User: The target is Peptidase inhibitor family I36, from Streptomyces.

Target sequence: MAGPATADSSGASAAECPPGGSLCLYEGTDFTGERFTVSSLGPGGVCVSLVDHGWGDRARSAINTHSGHAAMFLNDDCLGGPYQVPGNSSLADFGSFVPKSVWVPAD

Starting nanobody, numbered sequentially along the chain: EVQLVESGGGLVQPGGSLRLSCAASGGTFGYNRMGWFRQAPGKEREFVAAINTGNGKTAYADSVKGRFTISADNSKNTAYLQMNSLKPEDTAVYYCAKWDSAANYDWGQGTLVTVSS

Here is the predicted structure of the unmutated complex.
């Protein structure tokens, strides 16, 4: 169960990452393709399994609208291989990095 | 403040074994993730193995699965990497790390493992 986080997969609009507290993962580079959106619903940050949501091999770019950093991990359960996405920033091409879990702050 | 003290590196023949240790000390011990990364000369640092000390989950790089085993002793705040069936390709400086889920990392100084006949 995703617990205190929302996770949503929507087709199409790469430009519409919700402002003010979302990590949007995109299937294509340059924020193209299907979007998977992660936010913390509670007062603290949360580690979210991408594998559990069918996204363990899909993300290739990201937009982070949280004011704090988000983190992406090579393994599920936020185990190793850190890649941070600074607050209010984006990463257009993950290269060979394919995250299996993410951490998002509370915003 | 957390300090990480690594030990157990050395020279070993192919097919041999080594056991690395990483003892964490100082500061607050709230970080639940420990692991090992390695860096061979001329190469980027790569993930080797990790353990969540709170729930016991582990992860391994494909290149070491079946040969390396990570474990932890929470009473000593120490992680161990048992390295079996060592190959020349395993030669690297091995870095212990400890982190929280937000990817705030503390790193050890590294210990050299050389696999050579």
């Amino acid at each position: 169960m995703a617990g205190p986080a929302t996770a949503d997969s929507s087709g199409a609009s790469a430009a519409e990452c919700p402002p003010g507290g979302s990590l949007c993962l995109y299937e294509g580079t340059d924020f193209t393709g299907e979007r998977f959106t992660v936010s913390s619903l509670g007062p603290g940050g949360v580690c979210v399994s991408l594998v559990d949501h069918g996204w363990g091999d899909r993300a290739r770019s990201a937009i982070n609208t949280h004011s704090g950093h988000a983190a992406m991990f090579l393994n599920d359960d936020c185990l190793g291989g850190p890649y941070q996405v600074p607050g209010n920033s984006s990463l257009a091409d993950f290269g060979s990095f394919v995250p299996k879990s993410v951490w998002v702050p509370a915003d | 403040e957390v300090q990480l003290v690594e030990s157990g590196g050395g020279l070993v023949q192919p097919g041999g074994s080594l056991r690395l240790s990483c003892a964490a000390s100082g500061g607050t011990f709230g970080y639940n993730r420990m692991g090992w990364f390695r860096q061979a000369p001329g190469k980027e640092r790569e993930f080797v193995a990790a353990i969540n000390t709170g729930n016991g989950k582990t992860a391994y790089a494909d290149s070491v699965k079946g040969r390396f085993t990570i474990s932890a002793d929470n009473s000593k705040n120490t992680a161990y990497l048992q390295m079996n069936s060592l190959k020349p390709e395993d030669t690297a400086v091995y870095y212990c790390a400890k982190w929280d889920s937000a990817a705030n990392y503390d790193w050890g100084q590294g210990t050299l493992v050389t696999v050579s006949s």

All structures and binding outcomes here are computational predictions, with no experimental measurement behind them.

How does A50N/A102G fare?

Advisor: It underperforms the starting design in silico. In the binder's CDR2, N50 keeps alanine's contact with target L79 and adds hydrogen bonds to the backbone of target G80 and G81. In CDR3, however, G102 loses its backbone hydrogen bond to target H69 and only grazes target W103. Binder R33 also lets go of target C78 and L79. These losses may outweigh the new bonds, and the starting design remains the template.

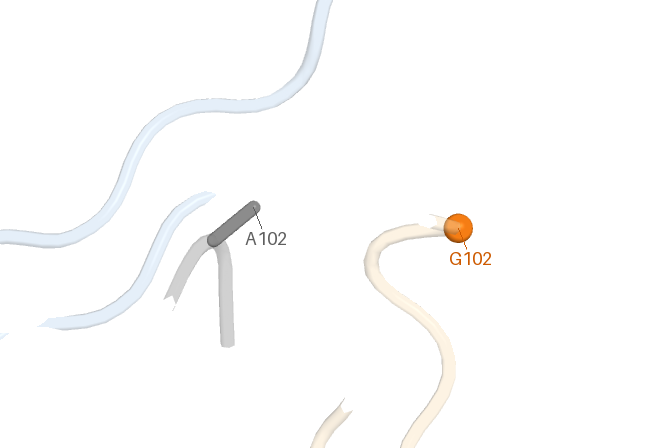
A102G, with the old binder overlaid on the new pose and no target residue near enough to draw; close-ups show old side chains in gray, new ones in orange and target residues in blue. Throughout, dashed lines are the polar contacts of just the one model drawn; the text counts only contacts that most of the models share.

User: What about R33D/A50W/S101M/Y105H?

Advisor: This design underperforms by a wide margin in silico and yields no reliable pose. In the template, R33 in CDR1 forms a salt bridge with target D77 and hydrogen-bonds to the backbone of D77 and C78. Aspartate would put like charges together, while tryptophan at 50 could crowd target L79. Neither explanation can be separated from the CDR3 changes.

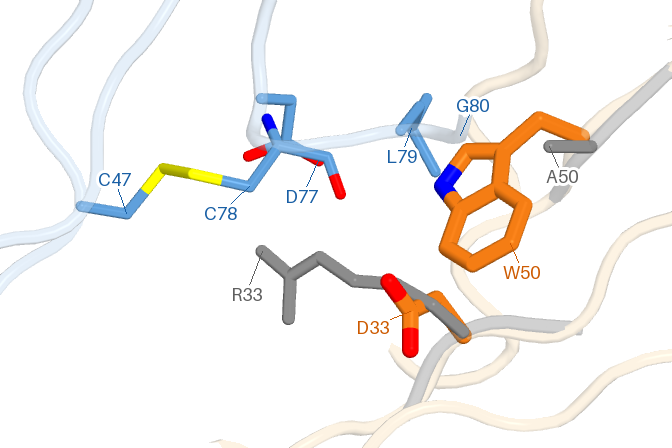
R33D/A50W overlaid on the template's pose, near target D77, C78 and L79.

User: And R33K/I51L/N55D/T58I?

Advisor: It underperforms in silico. K33 still lies against target C78 and L79, but lacks arginine's hydrogen bonds and salt bridge. Binder positions 52 and 55 both stop hydrogen-bonding to target D77, and positions 51 and 58 lose their faint contact with L79. Binder K57 gains a salt bridge to D77, apparently too little to compensate.

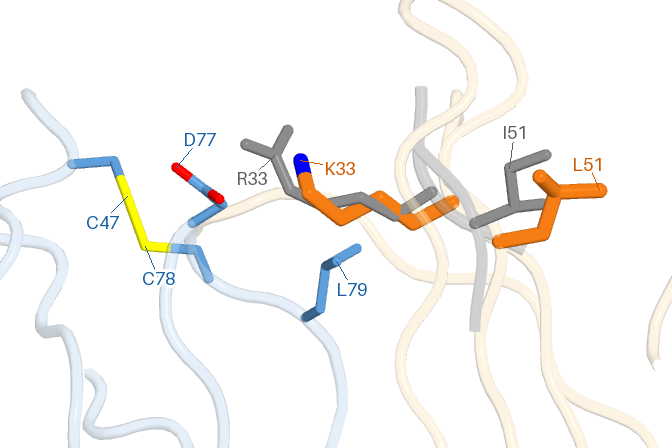
R33K/I51L with target C47, D77, C78 and L79.

User: What does I51L/S101P do?

Advisor: It outperforms the template in silico and takes its place. Serine 101 only brushes the target, whereas proline settles against target W103. Proline rings pack well on aromatic side chains and can also stiffen a loop. Binder Y105 gains a hydrogen bond to the backbone of target G80. Position 51 stays at the fringe of target L79, so proline is the likelier contributor, though it is not tested alone.

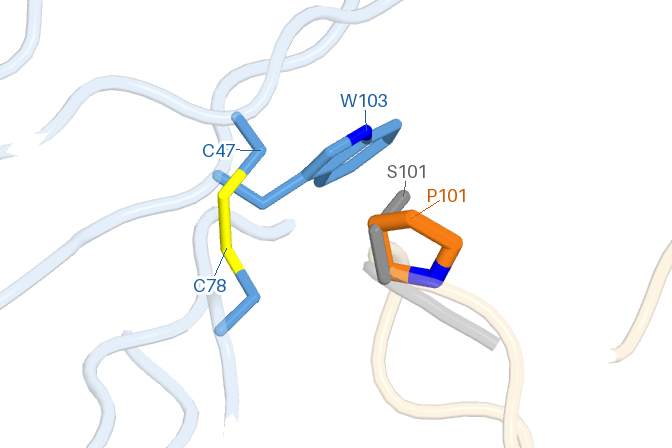
S101P beside target C47, C78 and W103.

User: How about T58I/W99Y/A103L/Y105F?

Advisor: This design outperforms in silico and becomes the template. Alanine at binder position 103 touches target F73 and P82 and makes a backbone hydrogen bond to Q84. Leucine gives up that bond but spreads across A71, F73, P82 and Q84, a largely nonpolar strand surface that plausibly suits a bigger hydrophobic side chain.

Y99 hydrogen-bonds to the backbone of target G80, replacing tryptophan's bond to C78 and its packing on L79 and G80. F105 loses tyrosine's hold on target G80 and P82, and I58 remains peripheral. The gain belongs to the set as a whole.

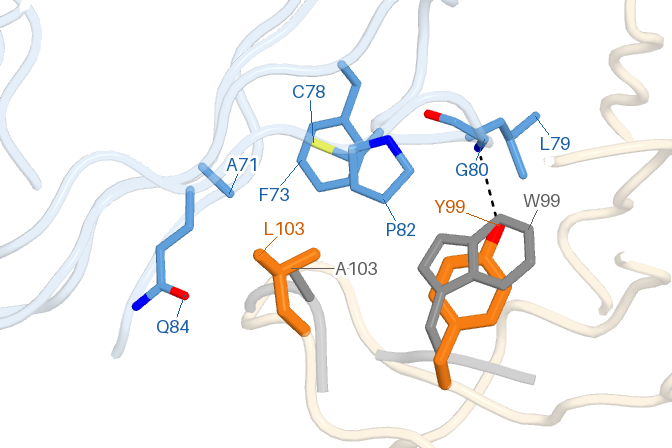
A103L/W99Y with target A71, F73, C78, L79, G80, P82 and Q84.

User: What happens with A50V/L51F?

Advisor: It outperforms in silico, so both changes enter the template. Valine reaches target L79, which A50 by now hardly meets, making a natural pairing of aliphatic side chains. F51 has no lasting target contact, so any contribution is presumably indirect. The salt bridge to target D77 passes from binder R33 to K57, while R33 bonds to the backbone of D77 and C78. Binder F37 gains contact with target P82, and Y99 now bonds to the backbone of L79.

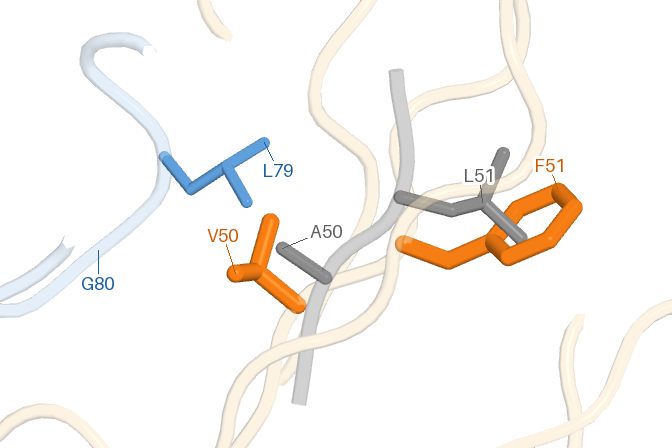
A50V/L51F near target L79 and G80.

User: What about R33V/Y99R/L103H/F105M?

Advisor: It underperforms heavily in silico, and no dependable pose emerges. Valine cannot reproduce R33's hydrogen bonds, arginine changes the reach and charge of the group facing target L79, and histidine brings polarity to the patch around target F73. Any of these could matter.

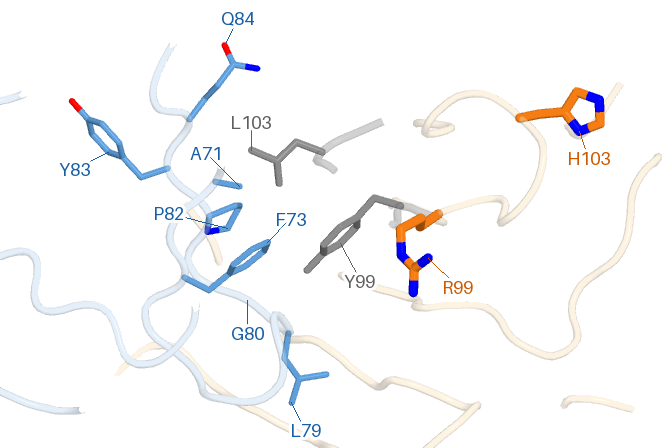
L103H/Y99R overlaid on the template's pose, near target F73, L79 and P82.

User: And V50L/Y99W/P101E/L103T?

Advisor: This one also underperforms badly in silico, with its placement uncertain. Glutamate puts a charge where proline rests on target C78 and W103, and threonine offers less nonpolar surface than L103. Both seem poor matches, although the larger residues at 50 and 99 may contribute.

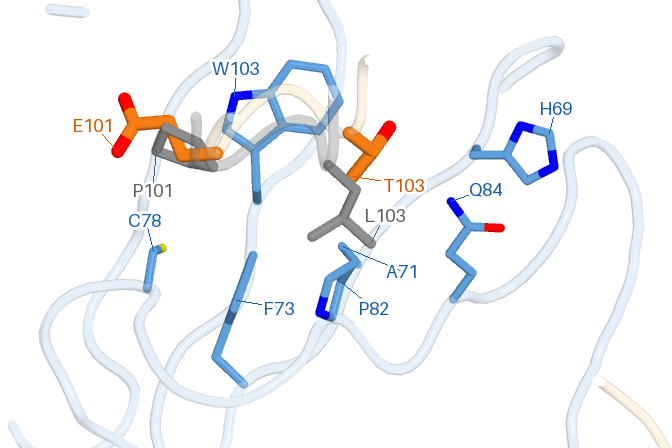
L103T/P101E with target residues including F73, C78, P82 and W103.

User: How does R33K/A59Q do?

Advisor: In silico it underperforms severely, without a trustworthy pose. Lysine retains the charge at 33 but lacks arginine's broad array of hydrogen-bond donors. A59, in CDR2, sits against target N75 and L79, where a longer, polar glutamine may not fit.

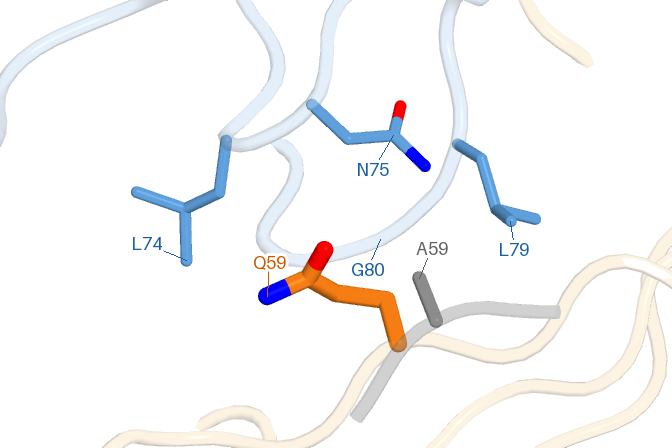
A59Q near target L74, N75, L79 and G80.

User: What about R33L/F105Y?

Advisor: The pair underperforms by a large margin in silico. Leucine cannot hydrogen-bond to the backbone of target D77 and C78, and it only skims C78 and L79. Binder Y99 loses its bond to L79 as well. Tyrosine at 105 stays as loosely placed near target P82 as phenylalanine, so the lost hydrogen bonds are the likelier cause.

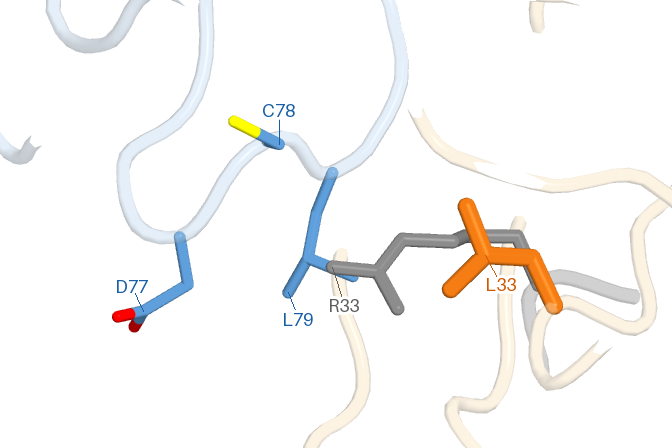
R33L beside target D77, C78 and L79.

User: And L103F/F105I?

Advisor: It underperforms strongly in silico. F103 contacts target G81 and P82, abandoning leucine's contacts with A71, F73 and Q84, while I105 makes no consistent contact. Binder N52 and N55 regain hydrogen bonds to target D77, but K57's salt bridge and Y99's bond disappear. This suggests that shape matters at 103 as well as hydrophobicity.

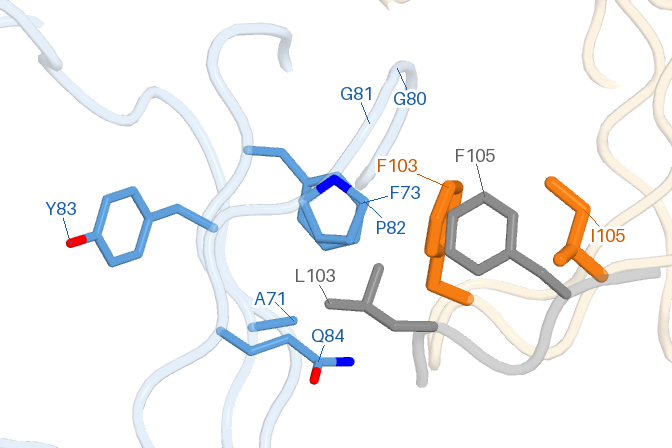
L103F/F105I with target residues including A71, F73, G81, P82 and Q84.

User: What comes of R33V/V50F?

Advisor: The design underperforms sharply in silico and finds no convincing pose. Valine removes R33's means of bonding to the target backbone, and phenylalanine may be too bulky for the space V50 occupies beside target L79.

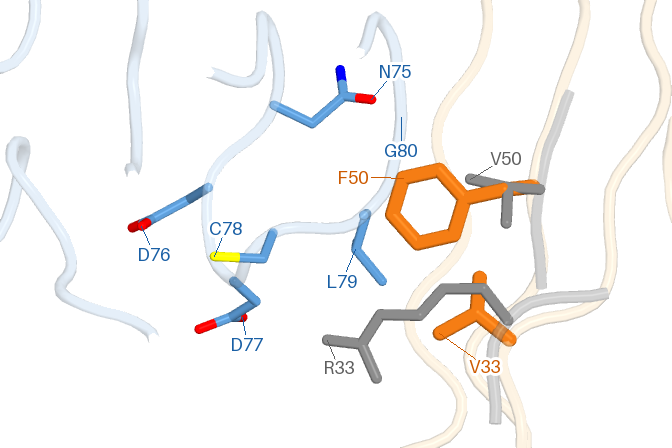
V50F/R33V overlaid on the template's pose, near the target loop from N75 to G80.

User: How about V50A/I58T/L103G/F105G?

Advisor: It underperforms substantially in silico. A50 retains only a slight touch on target L79, and position 58 is marginal with either residue. G103 loses all of leucine's packing around target F73 and P82, and G105 also has no steady contact. Binder K57 loses its salt bridge too. Less nonpolar contact and a floppier CDR3 could both be responsible.

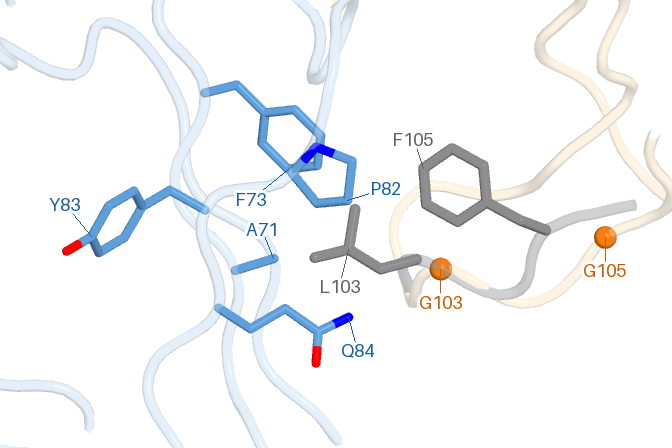
L103G/F105G with target A71, F73, P82, Y83 and Q84.

User: What does R33K/I58L give?

Advisor: It greatly underperforms in silico. K33 keeps the hydrogen bond to the backbone of target C78 and leans on L79, but misses the bond to D77. L58 is as peripheral as isoleucine. The contact differences look small for such a drop, though they fit the idea that positive charge alone cannot replace arginine.

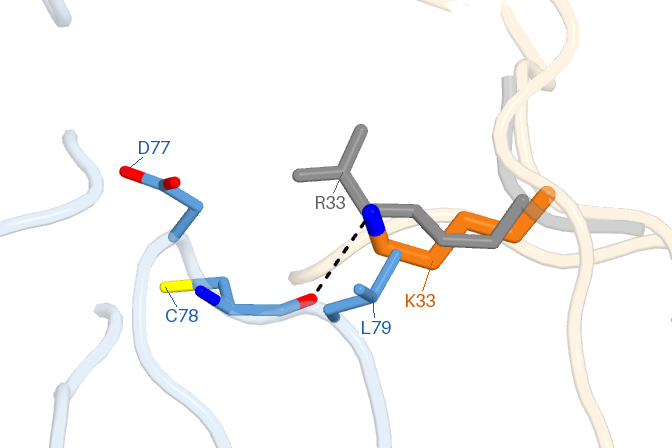
R33K beside target D77, C78 and L79.

User: And P101N/F105L?

Advisor: This design underperforms dramatically in silico, leaving no credible pose. Asparagine replaces the proline ring lying against target C78 and W103 with a polar, more flexible residue. F105 hardly reaches the target, but an effect of leucine on the loop cannot be excluded.

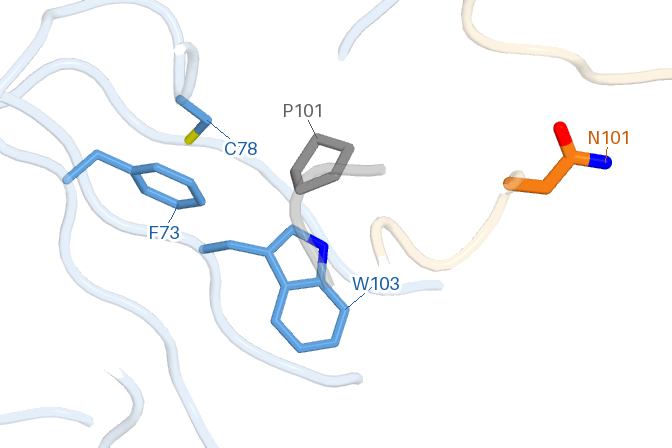
P101N overlaid on the template's pose, near target F73, C78 and W103.

User: What about P101Q/A102G?

Advisor: It underperforms in silico, though less steeply. Q101 holds on to target W103 but loses C78. G102 preserves the backbone hydrogen bond to target H69 but, lacking alanine's methyl group, no longer rests on W103. Thinner packing and a looser loop are plausible reasons.

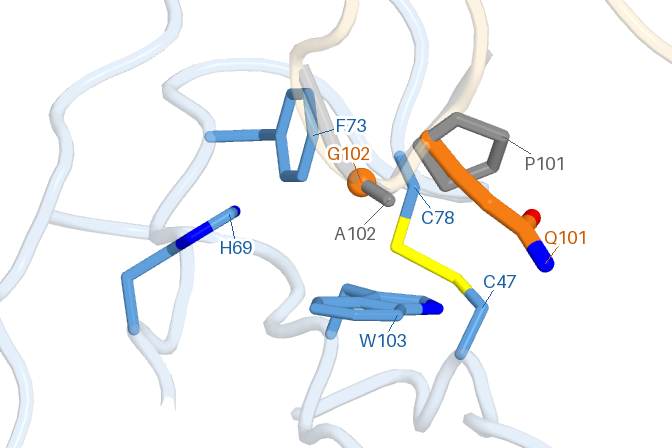
P101Q/A102G with target C47, H69, F73, C78 and W103.

User: How does P101F/L103G fare?

Advisor: In silico it underperforms by a wide margin. F101 meets target W103 but not C78, and G103 keeps only a trace of contact with target F73 and Q84. Binder F105 now lies against target P82, which apparently cannot make up for the missing leucine and proline.

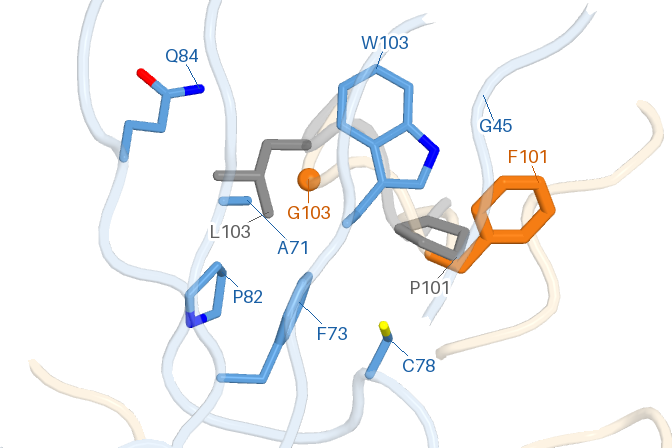
L103G/P101F with target residues including F73, C78, Q84 and W103.

User: And Y99N/L103I?

Advisor: It underperforms heavily in silico, with no well-defined pose. Asparagine may be too short to reach the backbone of target L79 as tyrosine does. Isoleucine branches closer to the main chain than leucine and may fit differently against target F73 and P82. Their effects cannot be told apart.

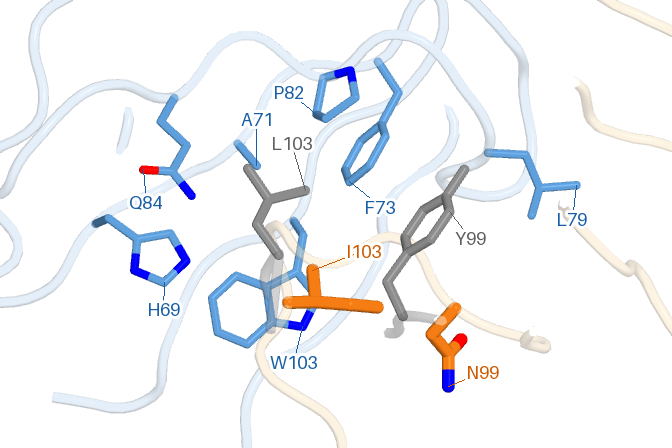
L103I/Y99N with target residues including F73, L79, P82 and Q84.

User: Which design is best overall, and what does this target want?

Advisor: The template reached with A50V/L51F is best. It far outperforms the starting design in silico, has a confidently predicted interface, and carries A50V/I51F/T58I/W99Y/S101P/A103L/Y105F.

Final sequence: EVQLVESGGGLVQPGGSLRLSCAASGGTFGYNRMGWFRQAPGKEREFVAVFNTGNGKIAYADSVKGRFTISADNSKNTAYLQMNSLKPEDTAVYYCAKYDPALNFDWGQGTLVTVSS

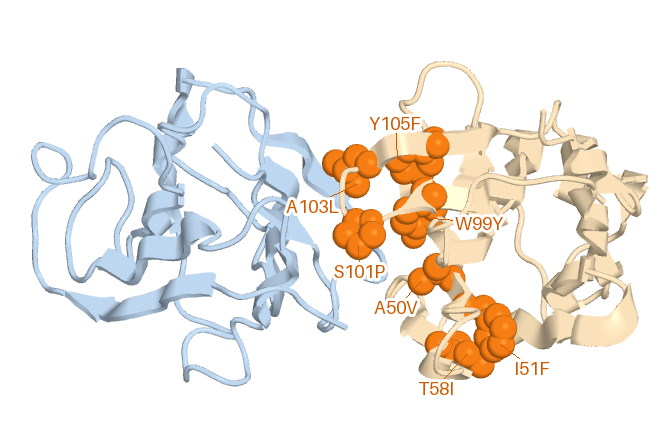
The final complex, with the target in pale blue, the binder in pale orange and side chains that differ from the start as orange spheres.

The predictions favor a binder that grips the target's D77 to G81 loop while covering the neighboring nonpolar surface. Binder R33 and Y99 donate hydrogen bonds to that loop's backbone, and K57 pairs with target D77. Small nonpolar residues, V50 and A59, flank target L79, while framework F47 and F37 cover target G80 to P82. In CDR3, the predictions favor compact P101 and A102 against target W103, with A102's backbone bonded to H69, and leucine at binder position 103 across target A71, F73, P82 and Q84. Binder positions 51, 58 and 105 contribute little direct contact.

They disfavor designs that replace R33, even with lysine, put bulky residues at 50 or 59, shorten Y99, exchange P101 for a polar or large residue, or swap out L103. Glycine at 102 also appears only in designs that underperform. Because every design combines changes, these preferences are inferences from recurring patterns.